The target is a BFN domain-containing protein from an unclassified member of the Elusimicrobiota, and the sequence used here may be just one domain of it. Its binding site spreads across helices, strands and loops, mixing nonpolar patches with charged side chains.

Target sequence: MILCKIETVSFDETAQMGIVLLVEEHGERAVPIWVGIFETQAIMIKIKETHFPRPLTHDLLKSCMEKLGGKVEYVLINDILDNTFYAQIHIVKDDRKDILDSRPSDAIALAVRVNVPIYVNEKVFEFSGVNKENFLKDQKEKLYLSYLESLEDDDMGKLKH

The starting design is an 85-residue helical minibinder: MTSRERFEIFLDEFIKLGKNPDSPFKDVKYFFFRMIGVIMKLPDEGEKKEFKKELDDAFREVAESSEDGYRILQLYMLFAIVDFL

Predicted structure:
């Protein structure tokens, strides 16, 4: 299993989904993970250090696990079957190890809250891996086009002048 | 008008409109992209980093003030764009 980090989180308005880009810590490969928009929000809230007065679902998940004596060791994006990504949450309680099956989105959202490593299995890289720099270049080009389109829609600015 | 002065005008409008739940989100988005435009044209990476930090802080302030889950989601979708500057 390969140690990864979250390089970027982005959103595809057409698909109504988020994209979490996991990159090798010591390499050029990346895996784009498509996740639901609410789970994208949960990941972004923690990454951007936004503070809300009430616990969100993944905060509650963390608290429940801790109250019951569980500690997350790491998360693993372990498999892809029929275009579905699978994840595992690796837990220790009283020196005993256990594994929860999870969506990648929930595993990642929990991992960023408890500050544990994110691993990706070699099989997942082989089936879904991309070159990191090519993916980032393509995303930058999409940003630039979106910015230019915002200038063409500048008629909305008339309502503010 | 300097880049600093222009950015601050857009930032103030972004915060004001972002915190007002009755404001159409299109107006929040407009001022967000105007700030992006200022940042993209800055010649110095140190200045870009400074303005990005001010934008991050403003986004966090606006998101923390909102009680509308969908509006918070829309804000994070815009904020993800900053990571590509």

Binder helix 4 lies against the target's T8 to E13 stretch and its I37 to K48 helix, with its far end reaching target Q139 and L143. Binder helix 3 meets the target loop around T50 and H51, while binder helix 2 rests on target Y144, Y147, S150 and D154.

All structures and binding effects described here come from computation, not laboratory measurement. Each candidate is made from, and compared with, the best design so far, called the reference. Mutations are always in the binder.

## Candidate 1: F84H

F84H is worth a look, because it is predicted to impair binding severely. In the reference, F84 sits at the end of helix 4 against target T8, S10 and Q139. The histidine variant cannot be placed reliably on the target, so its contacts are unknown. A plausible reading is that this patch prefers a nonpolar side chain to a polar ring. The starting design remains the reference.

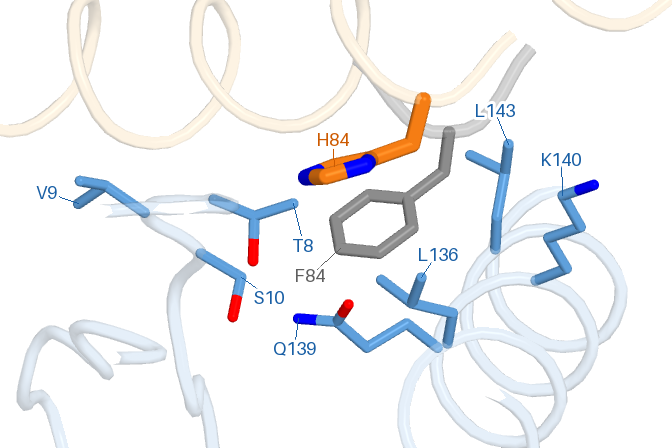
F84H near target T8, S10 and Q139, with the old side chain in gray, the new one in orange and target residues in blue. The close-ups each come from a single predicted structure, whose polar contacts are dashed; a bond that most other predictions lack is treated as absent in the text.

## Candidate 2: Y76L

The predicted effect of Y76L on binding, judged against the reference, is a reduction. Y76, on helix 4, lies against target M44, I45, K48 and T50 and hydrogen-bonds to T50. Leucine keeps M44 and I45 and picks up target Q41, but loses K48 and T50. It probably lacks the reach of an aromatic ring, which spans both helix and loop. The mutation is set aside.

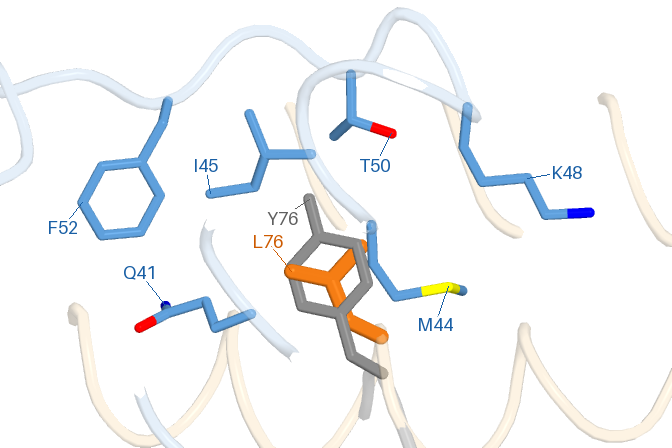
Y76L among target Q41, M44, I45, K48 and T50.

## Candidate 3: S65A and Y76F

The S65A, Y76F variant is a keeper, expected to bind better. Phenylalanine retains the tyrosine's packing against target M44, I45, K48 and T50 without the hydrogen bond, suggesting that the ring matters more than the hydroxyl. Position 65, on helix 3, has no lasting target contact in either form, and binder Y30 loses its packing against target D154. Neither mutation can be credited alone, and both enter the reference.

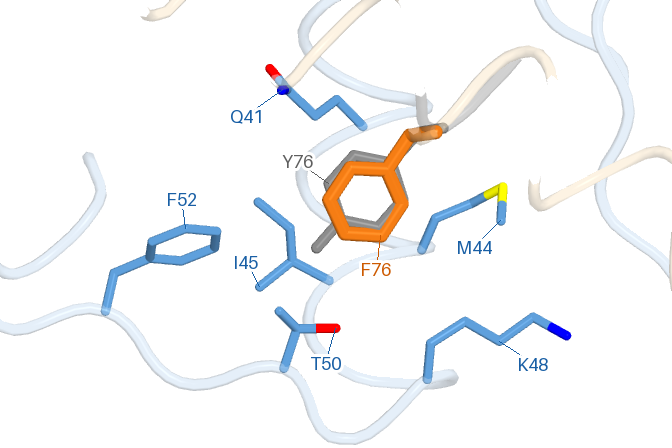
Y76F beside target M44, I45, K48 and T50.

## Candidate 4: F33V and R60K

Together, F33V and R60K render the modelled binder much less sticky. On helix 2, valine stays against target Y147, adding a backbone hydrogen bond, and trades target S150 for L151. On helix 3, R60 hydrogen-bonds to the backbone of target K48 and E49 and leans on T50, whereas lysine only grazes K48 and T50. Losing either the broad ring or arginine's forked hydrogen-bonding tip could be responsible. Neither mutation is kept.

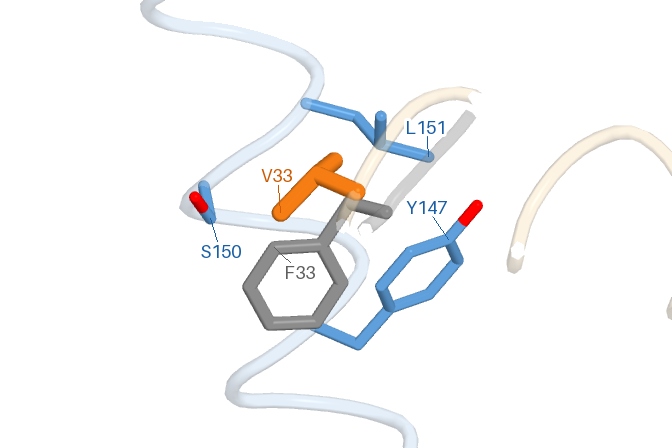
F33V with target Y147, S150 and L151.

## Candidate 5: F79M

Here F79M is examined, and predicted binding is greatly diminished by it. Both side chains touch target K48 from helix 4, but other contacts give way: binder R60, M77 and A80 lose their packing against target T50, E13 and F11, respectively. Binder F10 gains target L159. The rigid ring may brace the interface in a way that flexible methionine cannot, and F79 stays.

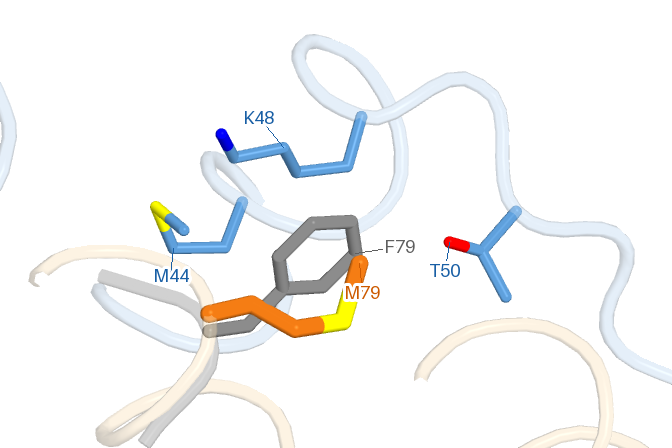
F79M next to target M44, K48 and T50.

## Candidate 6: M77K

M77K deserves attention, because it improves computed binding. Methionine on helix 4 rests against target F11 and E13. Lysine preserves both contacts and adds a salt bridge to E13, while binder L73 also reaches target F11. Lysine appears well matched to this mixed surface, offering a hydrocarbon stem to the ring and a positive tip to the carboxylate. M77K joins the reference.

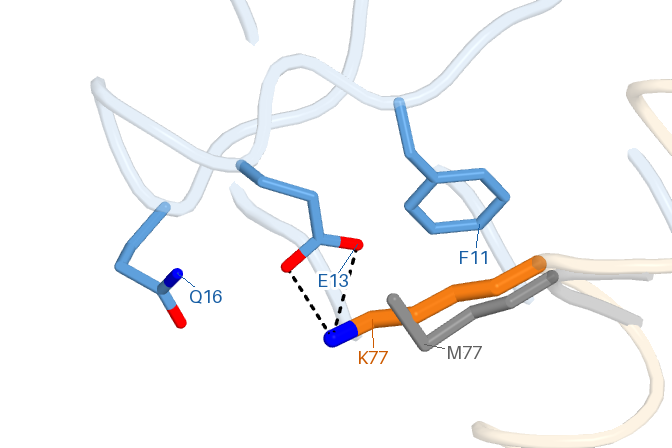
M77K alongside target F11, E13 and Q16.

## Candidate 7: F79M and F84H

The expected effect of combining F79M and F84H is a large reduction in binding. M79 only brushes target K48, against which the phenylalanine sits firmly. H84 holds target T8 and Q139 but gives up S10 and K140. A new salt bridge from binder D56 to target K48 does not compensate. The result agrees with each mutation's behavior alone, and the reference stands.

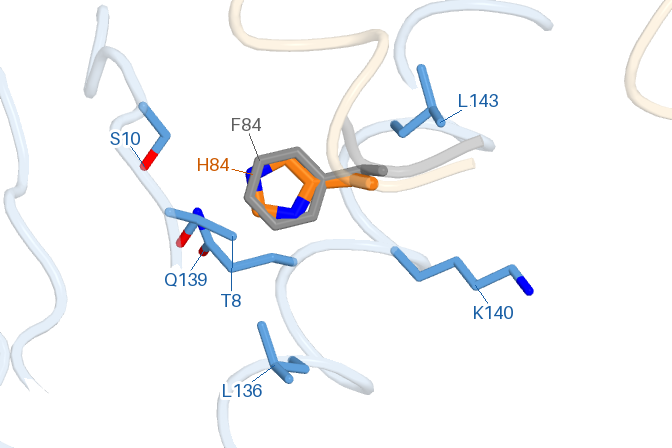
F84H facing target T8, S10, Q139 and K140.

## Candidate 8: M40K

The M40K variant is one to drop, as it is predicted to bind worse. M40, on helix 2, touches target Y144 and Y147, but lysine keeps only Y144. Binder F84 gains target L143, evidently to little avail. The new charge forms no salt bridge, so the likely cost is poorer packing against the tyrosines with nothing to repay it.

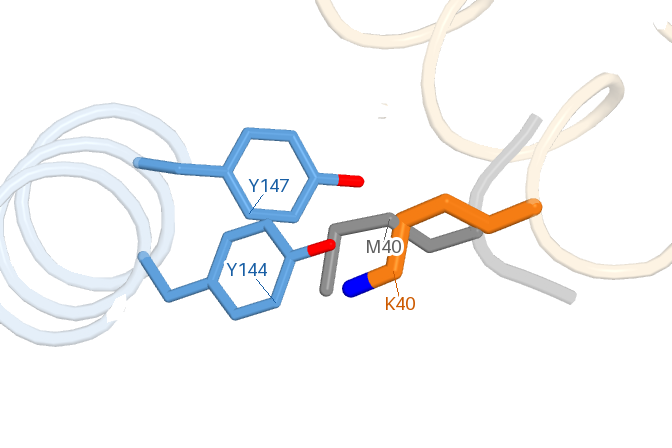
M40K beside target Y144 and Y147.

## Candidate 9: R60Y

In the prediction, R60Y makes the binder far less sticky. The reference arginine hydrogen-bonds to the backbone of target K48 and lies along E49 and T50. No dependable bound arrangement emerges for the variant, so the explanation is tentative: a stiff tyrosine may be unable to follow the loop and reach the same backbone group. R60 is retained.

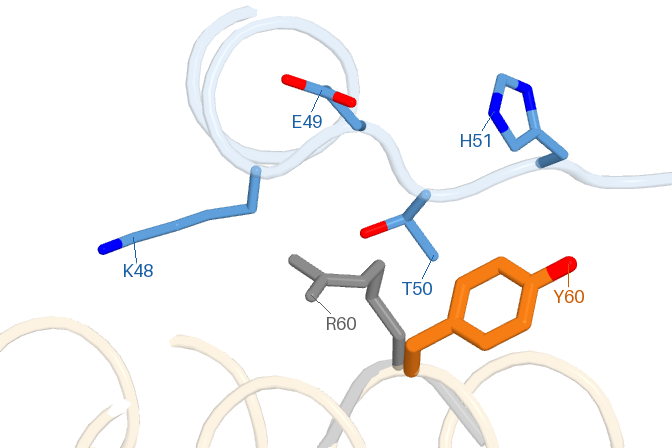
R60Y, with the variant laid onto the reference pose, near target K48, E49, T50 and H51.

## Candidate 10: E64L and A80N

Here E64L and A80N are examined, and computed binding falls steeply. E64, on helix 3, touches target T50 and H51 and hydrogen-bonds to the H51 backbone. A80, on helix 4, fits against target F11 and M44. The variant's placement is too uncertain to assign contacts. Leucine's side chain cannot hydrogen-bond, and asparagine brings polar bulk to a nonpolar spot, so either could be at fault. Both are discarded.

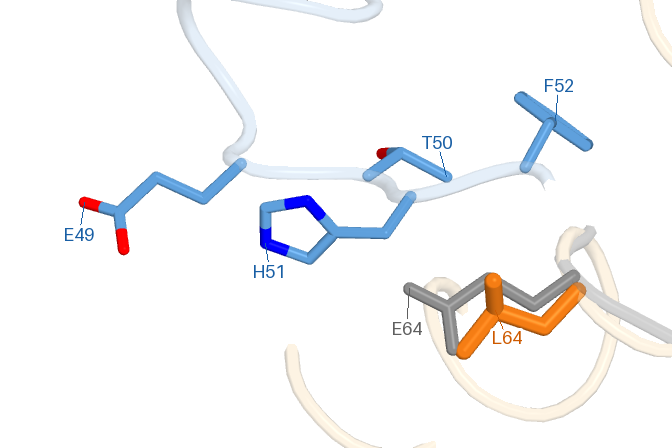
E64L, with the variant overlaid on the reference pose, near target T50, H51 and F52.

## Candidate 11: F31W

F31W is worth examining, because it leaves predicted binding about where it is. Neither ring makes a persistent target contact from this helix 2 position, which probably explains why the extra bulk buys nothing. Binder F84 loses its contact with target K140 at no evident cost. The reference keeps F31.

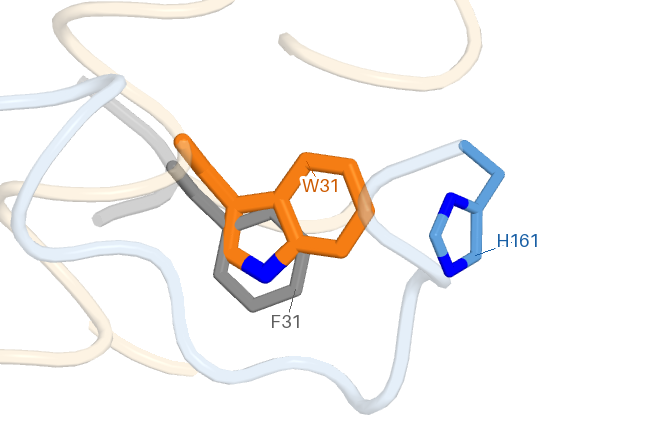
F31W shown with target H161.

## Candidate 12: E64P and A80L

The modelled effect of E64P with A80L is a sharp drop in binding. P64 retains target T50 but loses the packing and hydrogen bond with H51. L80 keeps target M44 and exchanges F11 for V9 and S10. The binder shifts, with its R60 and F76 leaving target T50. Leucine may wedge the surfaces apart, or proline may distort helix 3, but the two cannot be separated here. Neither is carried forward.

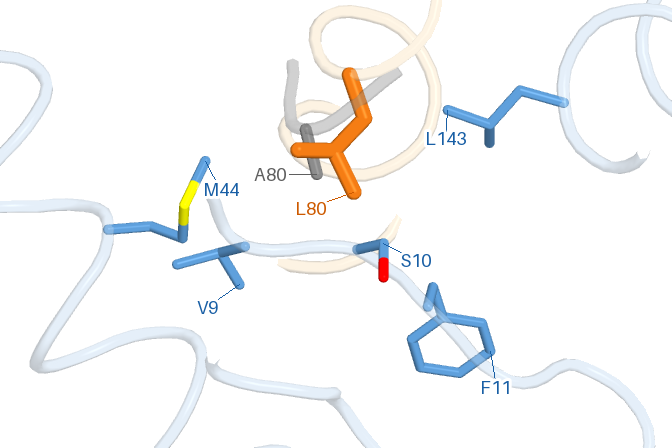
A80L among target V9, S10, F11 and M44.

## Candidate 13: Y30F, G37D and K77L

The Y30F, G37D, K77L variant is dropped, with far weaker predicted binding. On helix 2, F30 loses the tyrosine's faint contact with target D154 and L159. D37 hydrogen-bonds to target Y147 and touches L151, where glycine hardly reaches Y147. On helix 4, L77 keeps target F11 and gains I37 and T40, but forfeits the E13 salt bridge. That loss is a reasonable suspect, although crowding an aspartate against the target could also be costly.

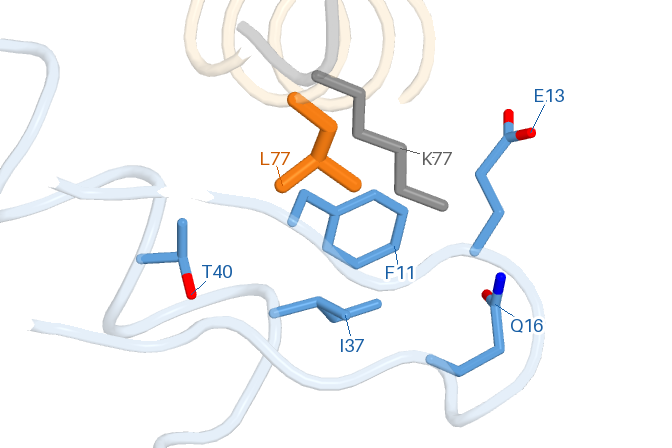
K77L with target F11, E13, I37 and T40.

## Candidate 14: I81K

I81K renders the binder stickier toward the target in the model. Isoleucine and lysine both contact target L143 from helix 4, and no new salt bridge appears. Elsewhere, binder M40 gains target L143 while binder L73 loses target F11. These small changes do not clearly explain the improvement, though lysine's stem seems sufficient to preserve the packing. I81K becomes part of the reference.

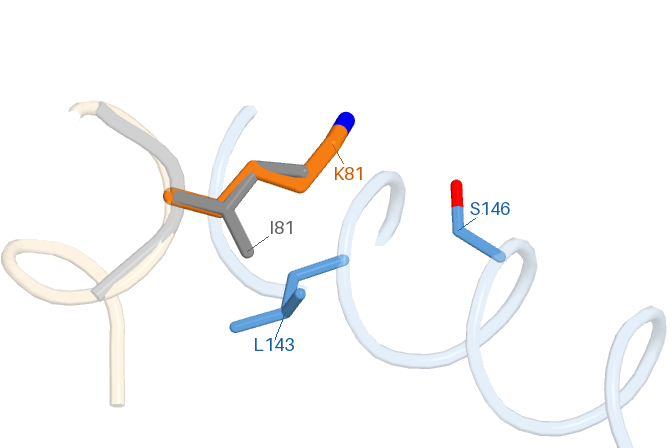
I81K next to target L143 and S146.

## Candidate 15: M35L, M40Y and A63I

Here M35L, M40Y and A63I are examined, and together they enhance predicted binding. Y40 keeps target Y144 and Y147, gives up L143 and adds a hydrogen bond to the Y144 backbone, while binder I36 picks up target L143. On helix 3, I63 settles against target T50, which alanine only skims. Position 35, on helix 2, has no stable target contact before or after. The hydrogen bond and fuller packing may both help, but no mutation is isolated. All three enter the reference.

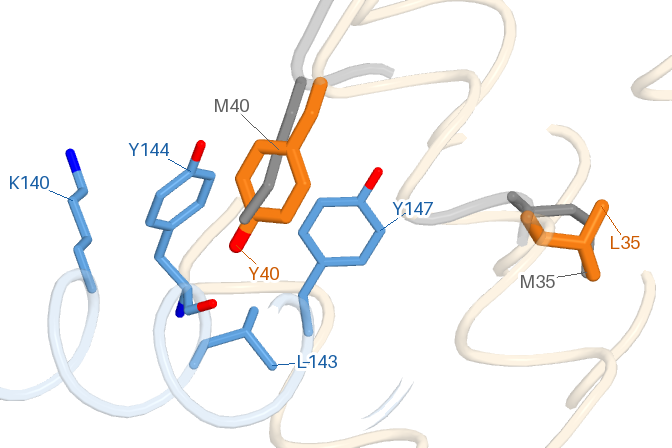
M40Y and M35L with target K140, L143, Y144 and Y147.

## Candidate 16: L85K

L85K merits a look, because it is expected to weaken binding greatly. The binder's terminal leucine rests on target L143, whereas lysine leaves it for a salt bridge with target E7. Binder I36 also loses target L143 and Y147, and binder Y40 loses its hydrogen bond to target Y144. The new charge pair seems a poor exchange for this cluster of contacts, and L85 stays.

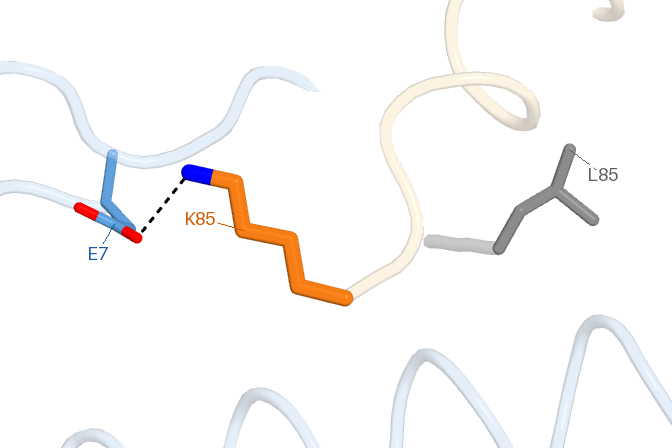
L85K and target E7, with the old binder laid onto the new pose.

## Candidate 17: F33Y and F84L

The computed effect of F33Y with F84L, judged against the reference, is roughly neutral. Y33 meets target S146, Y147 and S150 just as phenylalanine does. L84 keeps target Q139 and K140 but loses T8 and S10. Preserving a ring at binder position 33 and nonpolar character at 84 may be enough, although opposing effects could be cancelling. The reference is unchanged.

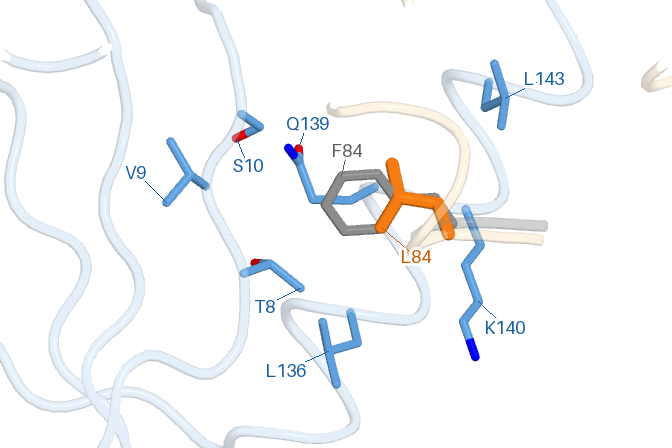
F84L near target T8, S10, Q139 and K140.

## What this target wants

The best design overall is candidate 15, which carries M35L, M40Y, A63I, S65A, Y76F, M77K and I81K. It is predicted to bind far better than the start, with a confidently modelled interface.

Final sequence: MTSRERFEIFLDEFIKLGKNPDSPFKDVKYFFFRLIGVIYKLPDEGEKKEFKKELDDAFREVIEASEDGYRILQLFKLFAKVDFL

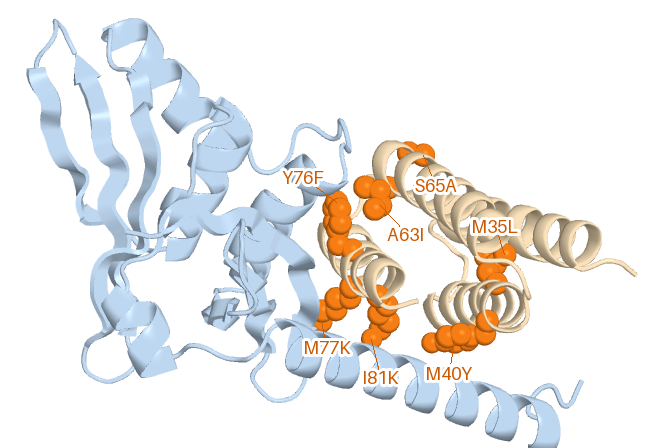
The whole final complex, with the target in pale blue, the binder in pale orange and side chains that differ from the start as orange spheres.

The predictions favor an interface built around binder helix 4. They prefer phenylalanine at 76 against target M44, I45 and T50, phenylalanine at 79 against target K48, and a nonpolar side chain at 84. A small residue probably suits binder position 80, though its replacements appear only alongside other mutations. Lysine suits 77, where it pairs with target E13, and 81, for less obvious reasons. Binder I72, L73 and D83 contact target F52, I37 and K48, respectively, but are never varied.

On binder helix 3, the favored design uses R60 and E64 to hydrogen-bond to the target backbone, with I63 against target T50. On helix 2, it offers aromatic rings at 33 and 40 to the target helix bearing Y144 and Y147, while binder I36 and L85 cover target L143.

The predictions argue against leucine at binder position 76, methionine at 79, histidine at 84, tyrosine at 60 and lysine at 40 or 85. Combined mutations also suggest caution about shrinking binder F33, putting a charge at 37 or replacing E64. Above all, they favor new polar contacts that preserve the surrounding packing, as M77K does, over those that sacrifice it.